Scientist: The target is dynein light chain from Papaver: MDKTATDTTTAAKATKIKRTSSSEVMKLATLAVELNITVRSSNMHVTMQEKAFIFTRKLLTVNKSNTKNTKPTPTQIALAIKKEFDASYGPAWHCIVGKSFGSFVTHSPGGFLYFSIDNLYLLLFKTEVQPVIQ

The starting nanobody, numbered sequentially along its chain, is: QVQLVETGGGLVQPGGSLRLSCTASGFTVGDFVMTWYRQAPGKQRELVAVIWPEDSSKNYTDSVRGRFTISRDNTKNMVYLQMNSLKPEDTAVYYCNVFARDSWGQGTQVTVSS

Structure prediction before any mutation:
Amino acid sequence: MDKTATDTTTAAKATKIKRTSSSEVMKLATLAVELNITVRSSNMHVTMQEKAFIFTRKLLTVNKSNTKNTKPTPTQIALAIKKEFDASYGPAWHCIVGKSFGSFVTHSPGGFLYFSIDNLYLLLFKTEVQPVIQ
Amino acid sequence: QVQLVETGGGLVQPGGSLRLSCTASGFTVGDFVMTWYRQAPGKQRELVAVIWPEDSSKNYTDSVRGRFTISRDNTKNMVYLQMNSLKPEDTAVYYCNVFARDSWGQGTQVTVSS
């Protein structure tokens, strides 16, 4: 389930963010255009979004010197992004990659990014992991 | 603390073979896209080989395809680069890294004498 209550609190602070975040938001928007990325929905810090954009573009171009049958699959892309985000920001991240899908997820605050790059859609989100204890 | 140590370089004649090793600590190599890069004197570092997590899919730059093989051993937490049919243009310092990371080890020198 989405964290709507957190969004209401963030909305009260959003007026301050509009005044102070212009430079960072513009840099992120410029990067997205450069990388052919459209953000569809986001609840994620700018630096984390930047990492997702750059890492994904690098993954999509890693096979330039390869045979045509070695293009990364959506599953390879999803796994690589998930592992990178777990390592950088702690578990548990989840990533879905495809050309067309519907979704509805519950995510941790600050842990949600839905974007497209070229013809692919990516859903990247974090949940809280609780160990199973006997 | 993440560390990667490259070993196995040396001097070899054209047509010879070498196996480079990359010993990792602080993370599990099987979980990440792992890479070998090389840098010849006066040139930019270039990608040589890639190995993908889980299914071990592999990619190579055109100049080494068919001659070099990337592999990993998850039980030893190591990544390898088997280099066959070596040529003088393969002379470079070789580096192992996690894909898209900008922190580099000392590398290992490969010299193919001609």

Colleague: The structures and binding effects may look believable, but all are computed and none is measured.

Scientist: With the starting nanobody as the template, what does K58R+F99N do?

Colleague: Predicted binding is greatly reduced, so the template stays. The binder's Phe99, in CDR3, lies against the target's Phe55, Lys58, Leu59 and Val62, a largely hydrophobic helical patch that a small polar asparagine would probably cover poorly. The binder's own Lys58, in CDR2, has no lasting target contact. The mutant cannot be placed reliably, so its new contacts are unknown.

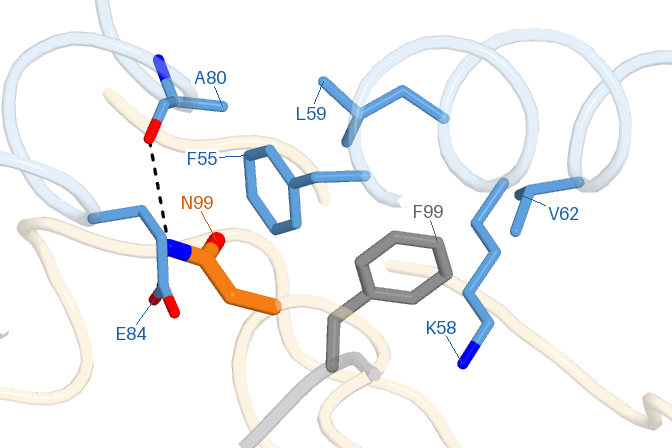
F99N is shown near target Phe55, Lys58, Leu59 and Val62, with the old side chain gray, the new one orange and target residues blue. Dashes in these pictures mark polar contacts in a single prediction; the description keeps to bonds found in a majority of the models.

Scientist: How about V33W+W52Q+A100W?

Colleague: This mutant's predicted binding is sharply reduced, and it has no dependable pose. In the template, Trp52 of CDR2 spans target Leu59, Val62, Pro72 and Gln76, a surface too broad for glutamine to cover. The binder's Val33 grazes target Leu59 and Ala80, and its Ala100 meets target Phe55. Tryptophans might crowd both spots, but the three effects cannot be separated.

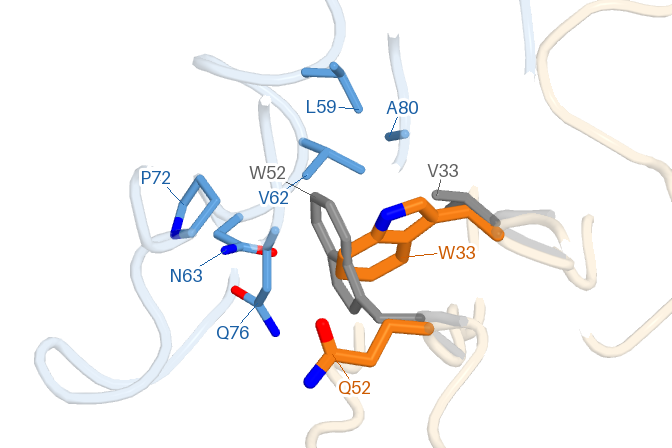
W52Q and V33W are overlaid on the template's pose near target Leu59, Val62, Pro72, Gln76 and Ala80.

Scientist: What happens with F32D+E54N?

Colleague: Predicted binding is much reduced, with no trustworthy placement. The template's Phe32, in CDR1, rests against target Lys83 and Ala87, and its Glu54, in CDR2, against target Leu79. Aspartate might seem a good partner for the lysine, but it gives up a large nonpolar surface, which may matter more. Shortening the binder's residue 54 could also cost contact.

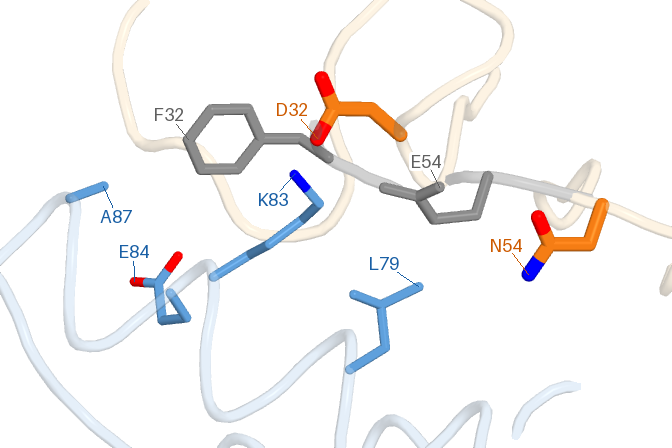
F32D and E54N are shown beside target Leu79, Lys83 and Ala87.

Scientist: And S57L+N59Y?

Colleague: Predicted binding is plainly improved, and this becomes the template. Both replacements are in CDR2. The binder's Ser57 hydrogen-bonds to target Gln76, whereas Leu57 settles against Thr70 and Pro72 in a target loop. The binder's Tyr59 keeps asparagine's contact with target Asn63 but not its hydrogen bond. Binder Trp52 also loses contact with target Val62, and binder Arg65 loses its hydrogen bond to target Asn66. The new nonpolar packing may outweigh those losses, though neither replacement is tested alone.

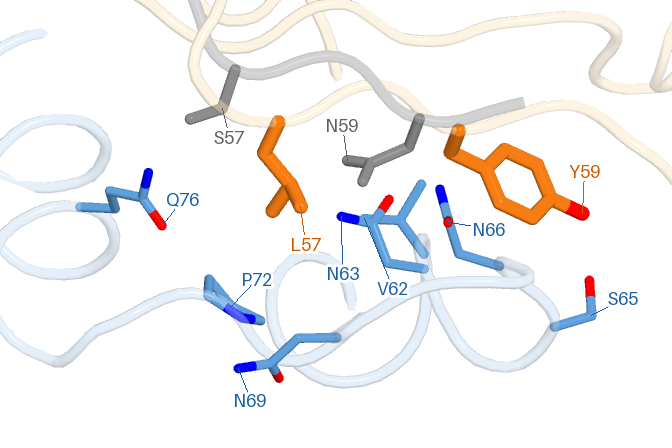
N59Y and S57L are shown with target Asn63, Pro72 and Gln76.

Scientist: Where does P53G+S56N+A100K leave us?

Colleague: With greatly reduced predicted binding, no reliable pose and the same template. Its Pro53 touches target Leu79, and its Ser56 hydrogen-bonds to target Gln76. Glycine removes proline's ring and could loosen CDR2, while asparagine may not fit the serine's bonding geometry. A lysine replacing binder Ala100, beside target Phe55, could also bring positive charge near the target's Lys58.

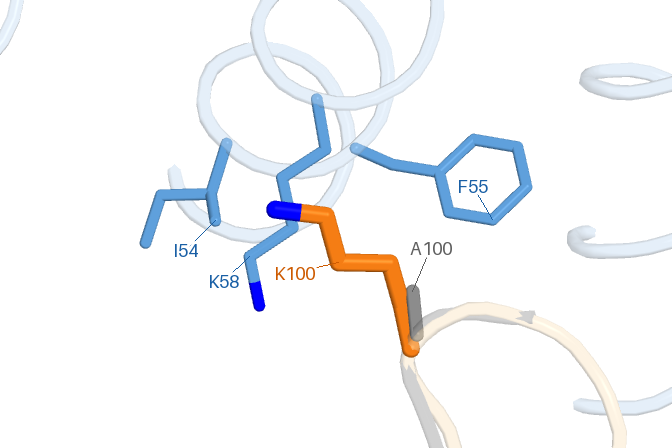
A100K is superimposed on the template's pose beside target Ile54, Phe55 and Lys58.

Scientist: What about F99E+A100M?

Colleague: Binding is predicted to be strongly reduced, and the mutant's position is uncertain. Glutamate puts a charge where binder Phe99 covers target Phe55, Leu59 and Val62, and the neighboring target Lys58 apparently does not compensate. Methionine may also be too long for the place binder Ala100 occupies against target Phe55.

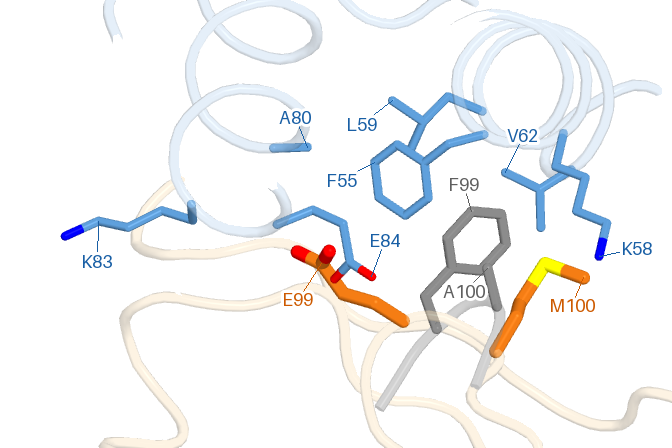
F99E and A100M are set into the template's pose near target Phe55, Lys58, Leu59 and Val62.

Scientist: Suppose K58R+F99N is made on the current template?

Colleague: Predicted binding is again greatly reduced, without a credible pose. The revised CDR2 does not rescue this pair. Losing the binder's Phe99 ring from the patch around target Leu59 remains the likelier cause, since the binder's Lys58 still has no consistent partner on the target.

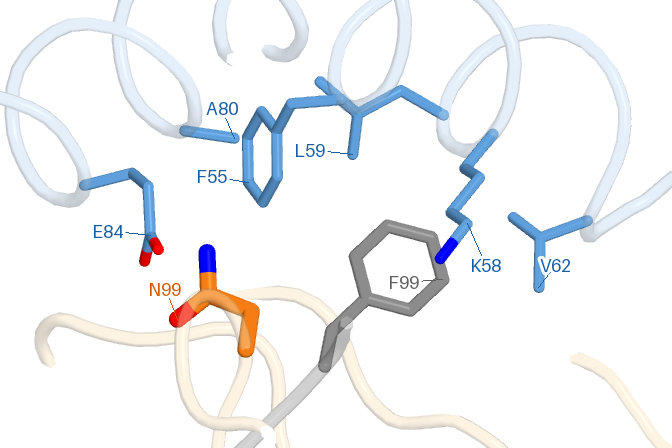
F99N is overlaid on the current template's pose among target Phe55, Lys58, Leu59 and Val62.

Scientist: How does D31Q+F99W fare?

Colleague: Its predicted binding is heavily reduced, and no placement is convincing. The template's Asp31, in CDR1, forms a salt bridge with target Lys83, which neutral glutamine cannot make. Tryptophan keeps the binder's position 99 aromatic, but may be too large for the space beside target Phe55 and Leu59. Either replacement could be responsible.

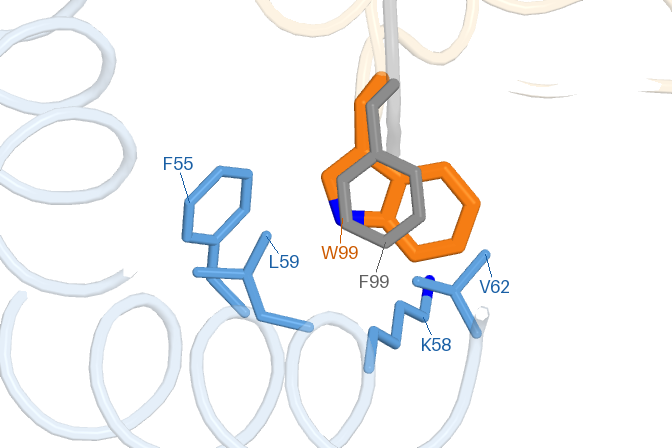
F99W is superimposed on the template's pose against target Phe55, Lys58, Leu59 and Val62.

Scientist: What comes of V50I+P53F?

Colleague: Predicted binding is essentially unchanged, so neither is carried forward. The binder's Val50, in CDR2, only brushes target Val62, and the longer isoleucine makes fuller contact. Binder Phe53 reaches target Gln76 and Ala80 as well as the Leu79 that proline touches. There seems to be room for larger hydrophobic side chains here, but the contacts do not explain why they bring no gain.

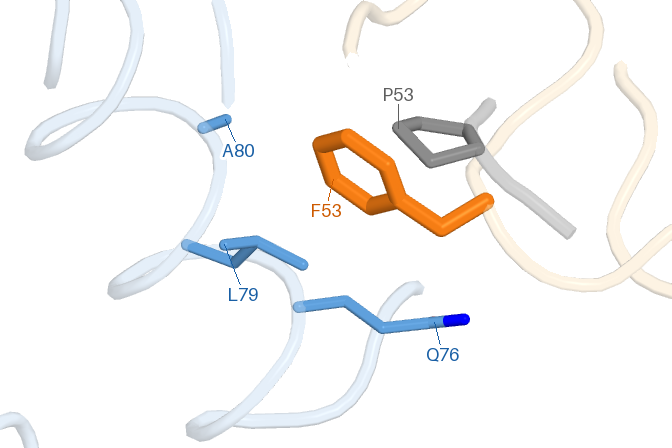
P53F is shown with target Gln76, Leu79 and Ala80.

Scientist: And if the replacements are V50T+F99Y?

Colleague: Then predicted binding is greatly reduced, and the pose is unresolved. Tyrosine adds just a hydroxyl to binder Phe99, but that group could be cramped or lack a partner among target Phe55, Leu59 and Val62. Threonine also makes the binder's position 50 more polar beside target Val62, so tyrosine cannot take all the blame.

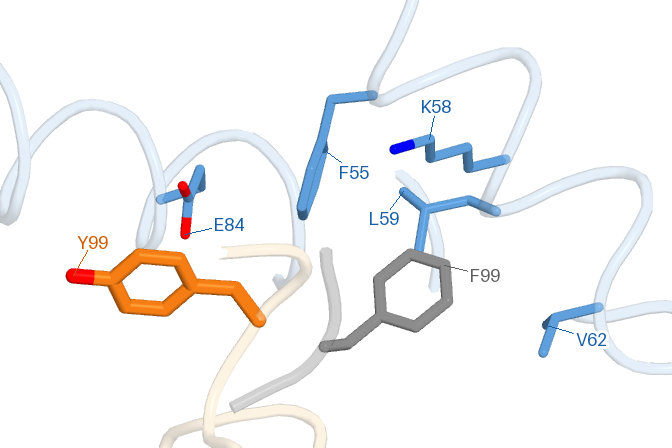
F99Y is laid over the template's pose near target Phe55, Lys58, Leu59 and Val62.

Scientist: What is the result for S56P+F99D?

Colleague: A large reduction in predicted binding, with no reliable complex to inspect. Aspartate is short and charged, probably a poor match for the hydrophobic patch under binder Phe99. Proline has neither a hydroxyl nor a backbone NH, so it may disrupt the hydrogen bond between binder Ser56 and target Gln76.

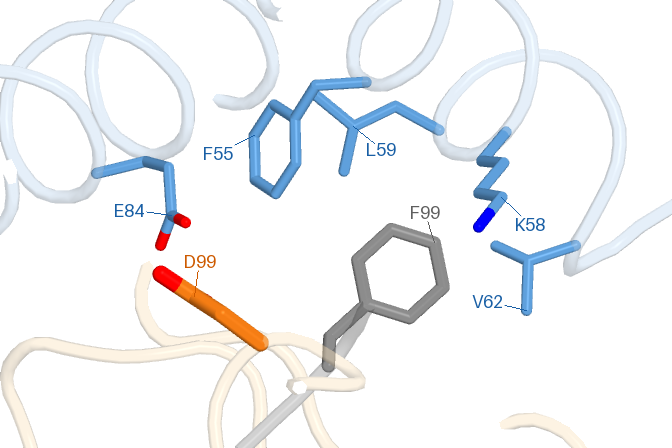
F99D is placed in the template's pose beside target Phe55, Lys58, Leu59 and Val62.

Scientist: What does W52H+L57T+F99Y give?

Colleague: Sharply reduced predicted binding and an uncertain placement. Histidine offers less surface than binder Trp52 to target Leu59, Pro72 and Gln76. Threonine shortens binder Leu57, which lies against target Thr70 and Pro72, and tyrosine again adds a hydroxyl to the binder's Phe99 ring. Three packing sites change together, and any of them might account for it.

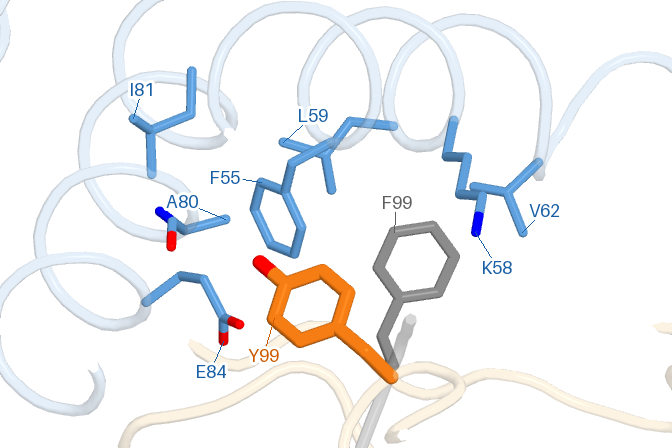
F99Y is overlaid on the template's pose with target Phe55, Lys58, Leu59 and Val62.

Scientist: How about K58S+Y59N+A100S?

Colleague: Predicted binding is clearly improved, making this the template. The binder's residue 58 has no persistent target contact as lysine or serine. Its restored Asn59 hydrogen-bonds to the backbone of target Thr70, where tyrosine leaned on target Asn63, and binder Leu47 now meets that Asn63. Binder Ser100 keeps alanine's contact with target Phe55 and adds a hydrogen bond to target Lys58. The new bonds may help, though credit cannot be divided. The reversion also suggests that Leu57 is the more useful half of the earlier pair.

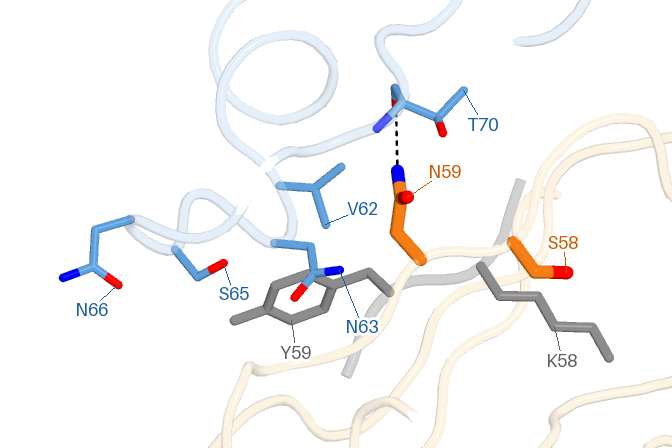
Y59N and K58S are shown near target Asn63 and Thr70.

Scientist: What happens with L57P+R101E?

Colleague: Predicted binding is greatly reduced, and the template is kept. Binder Pro57 makes a backbone hydrogen bond to target Gln76 but gives up leucine's packing against target Thr70 and Pro72. The binder also loses Trp52's contact with target Ala80, Ser56's backbone bond to target Gln76 and Asn59's bond to target Thr70, suggesting that CDR2 shifts. In CDR3, Arg101 has a salt bridge with target Glu84, while glutamate finds no stable partner and may be repelled.

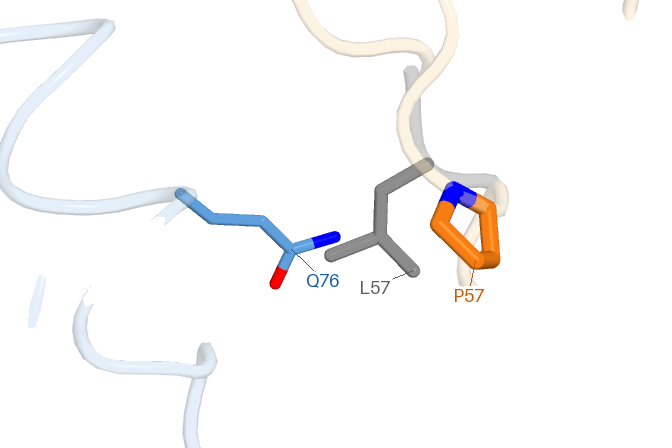
L57P is shown beside target Gln76, with the old binder laid onto the new pose.

Scientist: And F32L+R101H?

Colleague: Predicted binding is plainly improved, so both are carried forward. In this template, binder Phe32 touches only target Ala87, whereas leucine contacts target Lys83 too. Binder Pro53 gains contacts with target Ala80 and Lys83, and binder Phe99 a backbone hydrogen bond to target Lys58.

The binder's His101 has no lasting contact, so the salt bridge to target Glu84 goes. So do binder Leu47's contact with target Asn63 and the hydrogen bonds from binder Ser56 and Asn59 to target Gln76 and Thr70. Closer seating against the helix may compensate, though neither replacement is isolated. The salt bridge appears dispensable, so its loss alone is unlikely to explain the previous mutant.

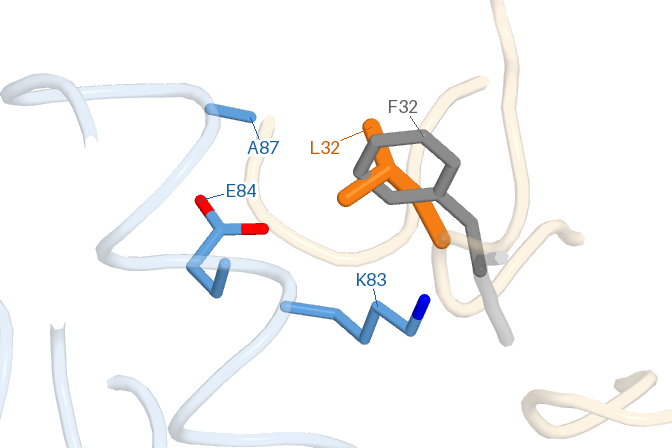
F32L is shown with target Lys83, Glu84 and Ala87.

Scientist: Which design is best overall?

Colleague: That last mutant, which differs from the start by F32L+S57L+K58S+A100S+R101H. Its predicted binding is greatly improved over the start, and its interface is modelled with confidence.

Its sequence is: QVQLVETGGGLVQPGGSLRLSCTASGFTVGDLVMTWYRQAPGKQRELVAVIWPEDSLSNYTDSVRGRFTISRDNTKNMVYLQMNSLKPEDTAVYYCNVFSHDSWGQGTQVTVSS

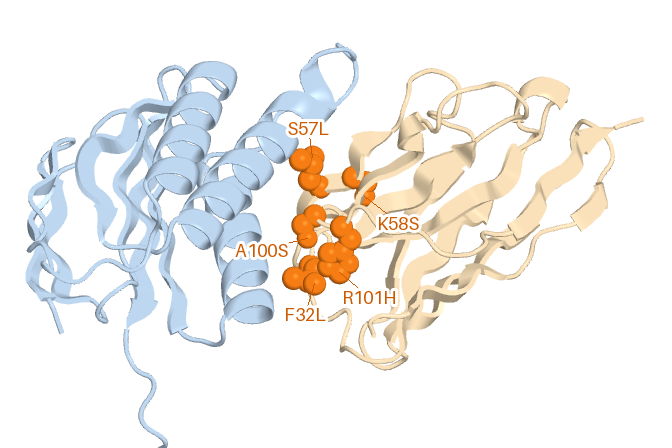
The whole final complex is shown with the target pale blue, the binder pale orange and the side chains that differ from the start as orange spheres.

Scientist: What does this target want from a binder?

Colleague: The predictions favor two aromatic anchors: binder Phe99 on target Phe55, Lys58, Leu59 and Val62, and binder Trp52 across target Leu59, Pro72, Gln76, Ile77 and Ala80. Every mutant replacing either has greatly reduced predicted binding, although each carries other replacements too. Around them, the predictions favor moderate nonpolar side chains: binder Leu57 against target Thr70 and Pro72, Leu32 against target Lys83 and Ala87, and Pro53 against target Leu79, Ala80 and Lys83.

Polar groups suit the edges. In the final model, binder Ser100 touches target Phe55 and now hydrogen-bonds to target Glu84. Binder Ser56 bonds through backbone to target Gln76, Asn59 bonds to target Asn63, and framework Tyr60 and Arg65 engage the target loop around Asn69.

With the same caution about combined replacements, the predictions argue against polar, charged or larger residues at binder position 99, smaller ones at 52, bulky ones at 100, proline at 56 or 57, and acidic ones at 32 or 101. Overall, they favor preserving well-fitted nonpolar packing over keeping every hydrogen bond or salt bridge.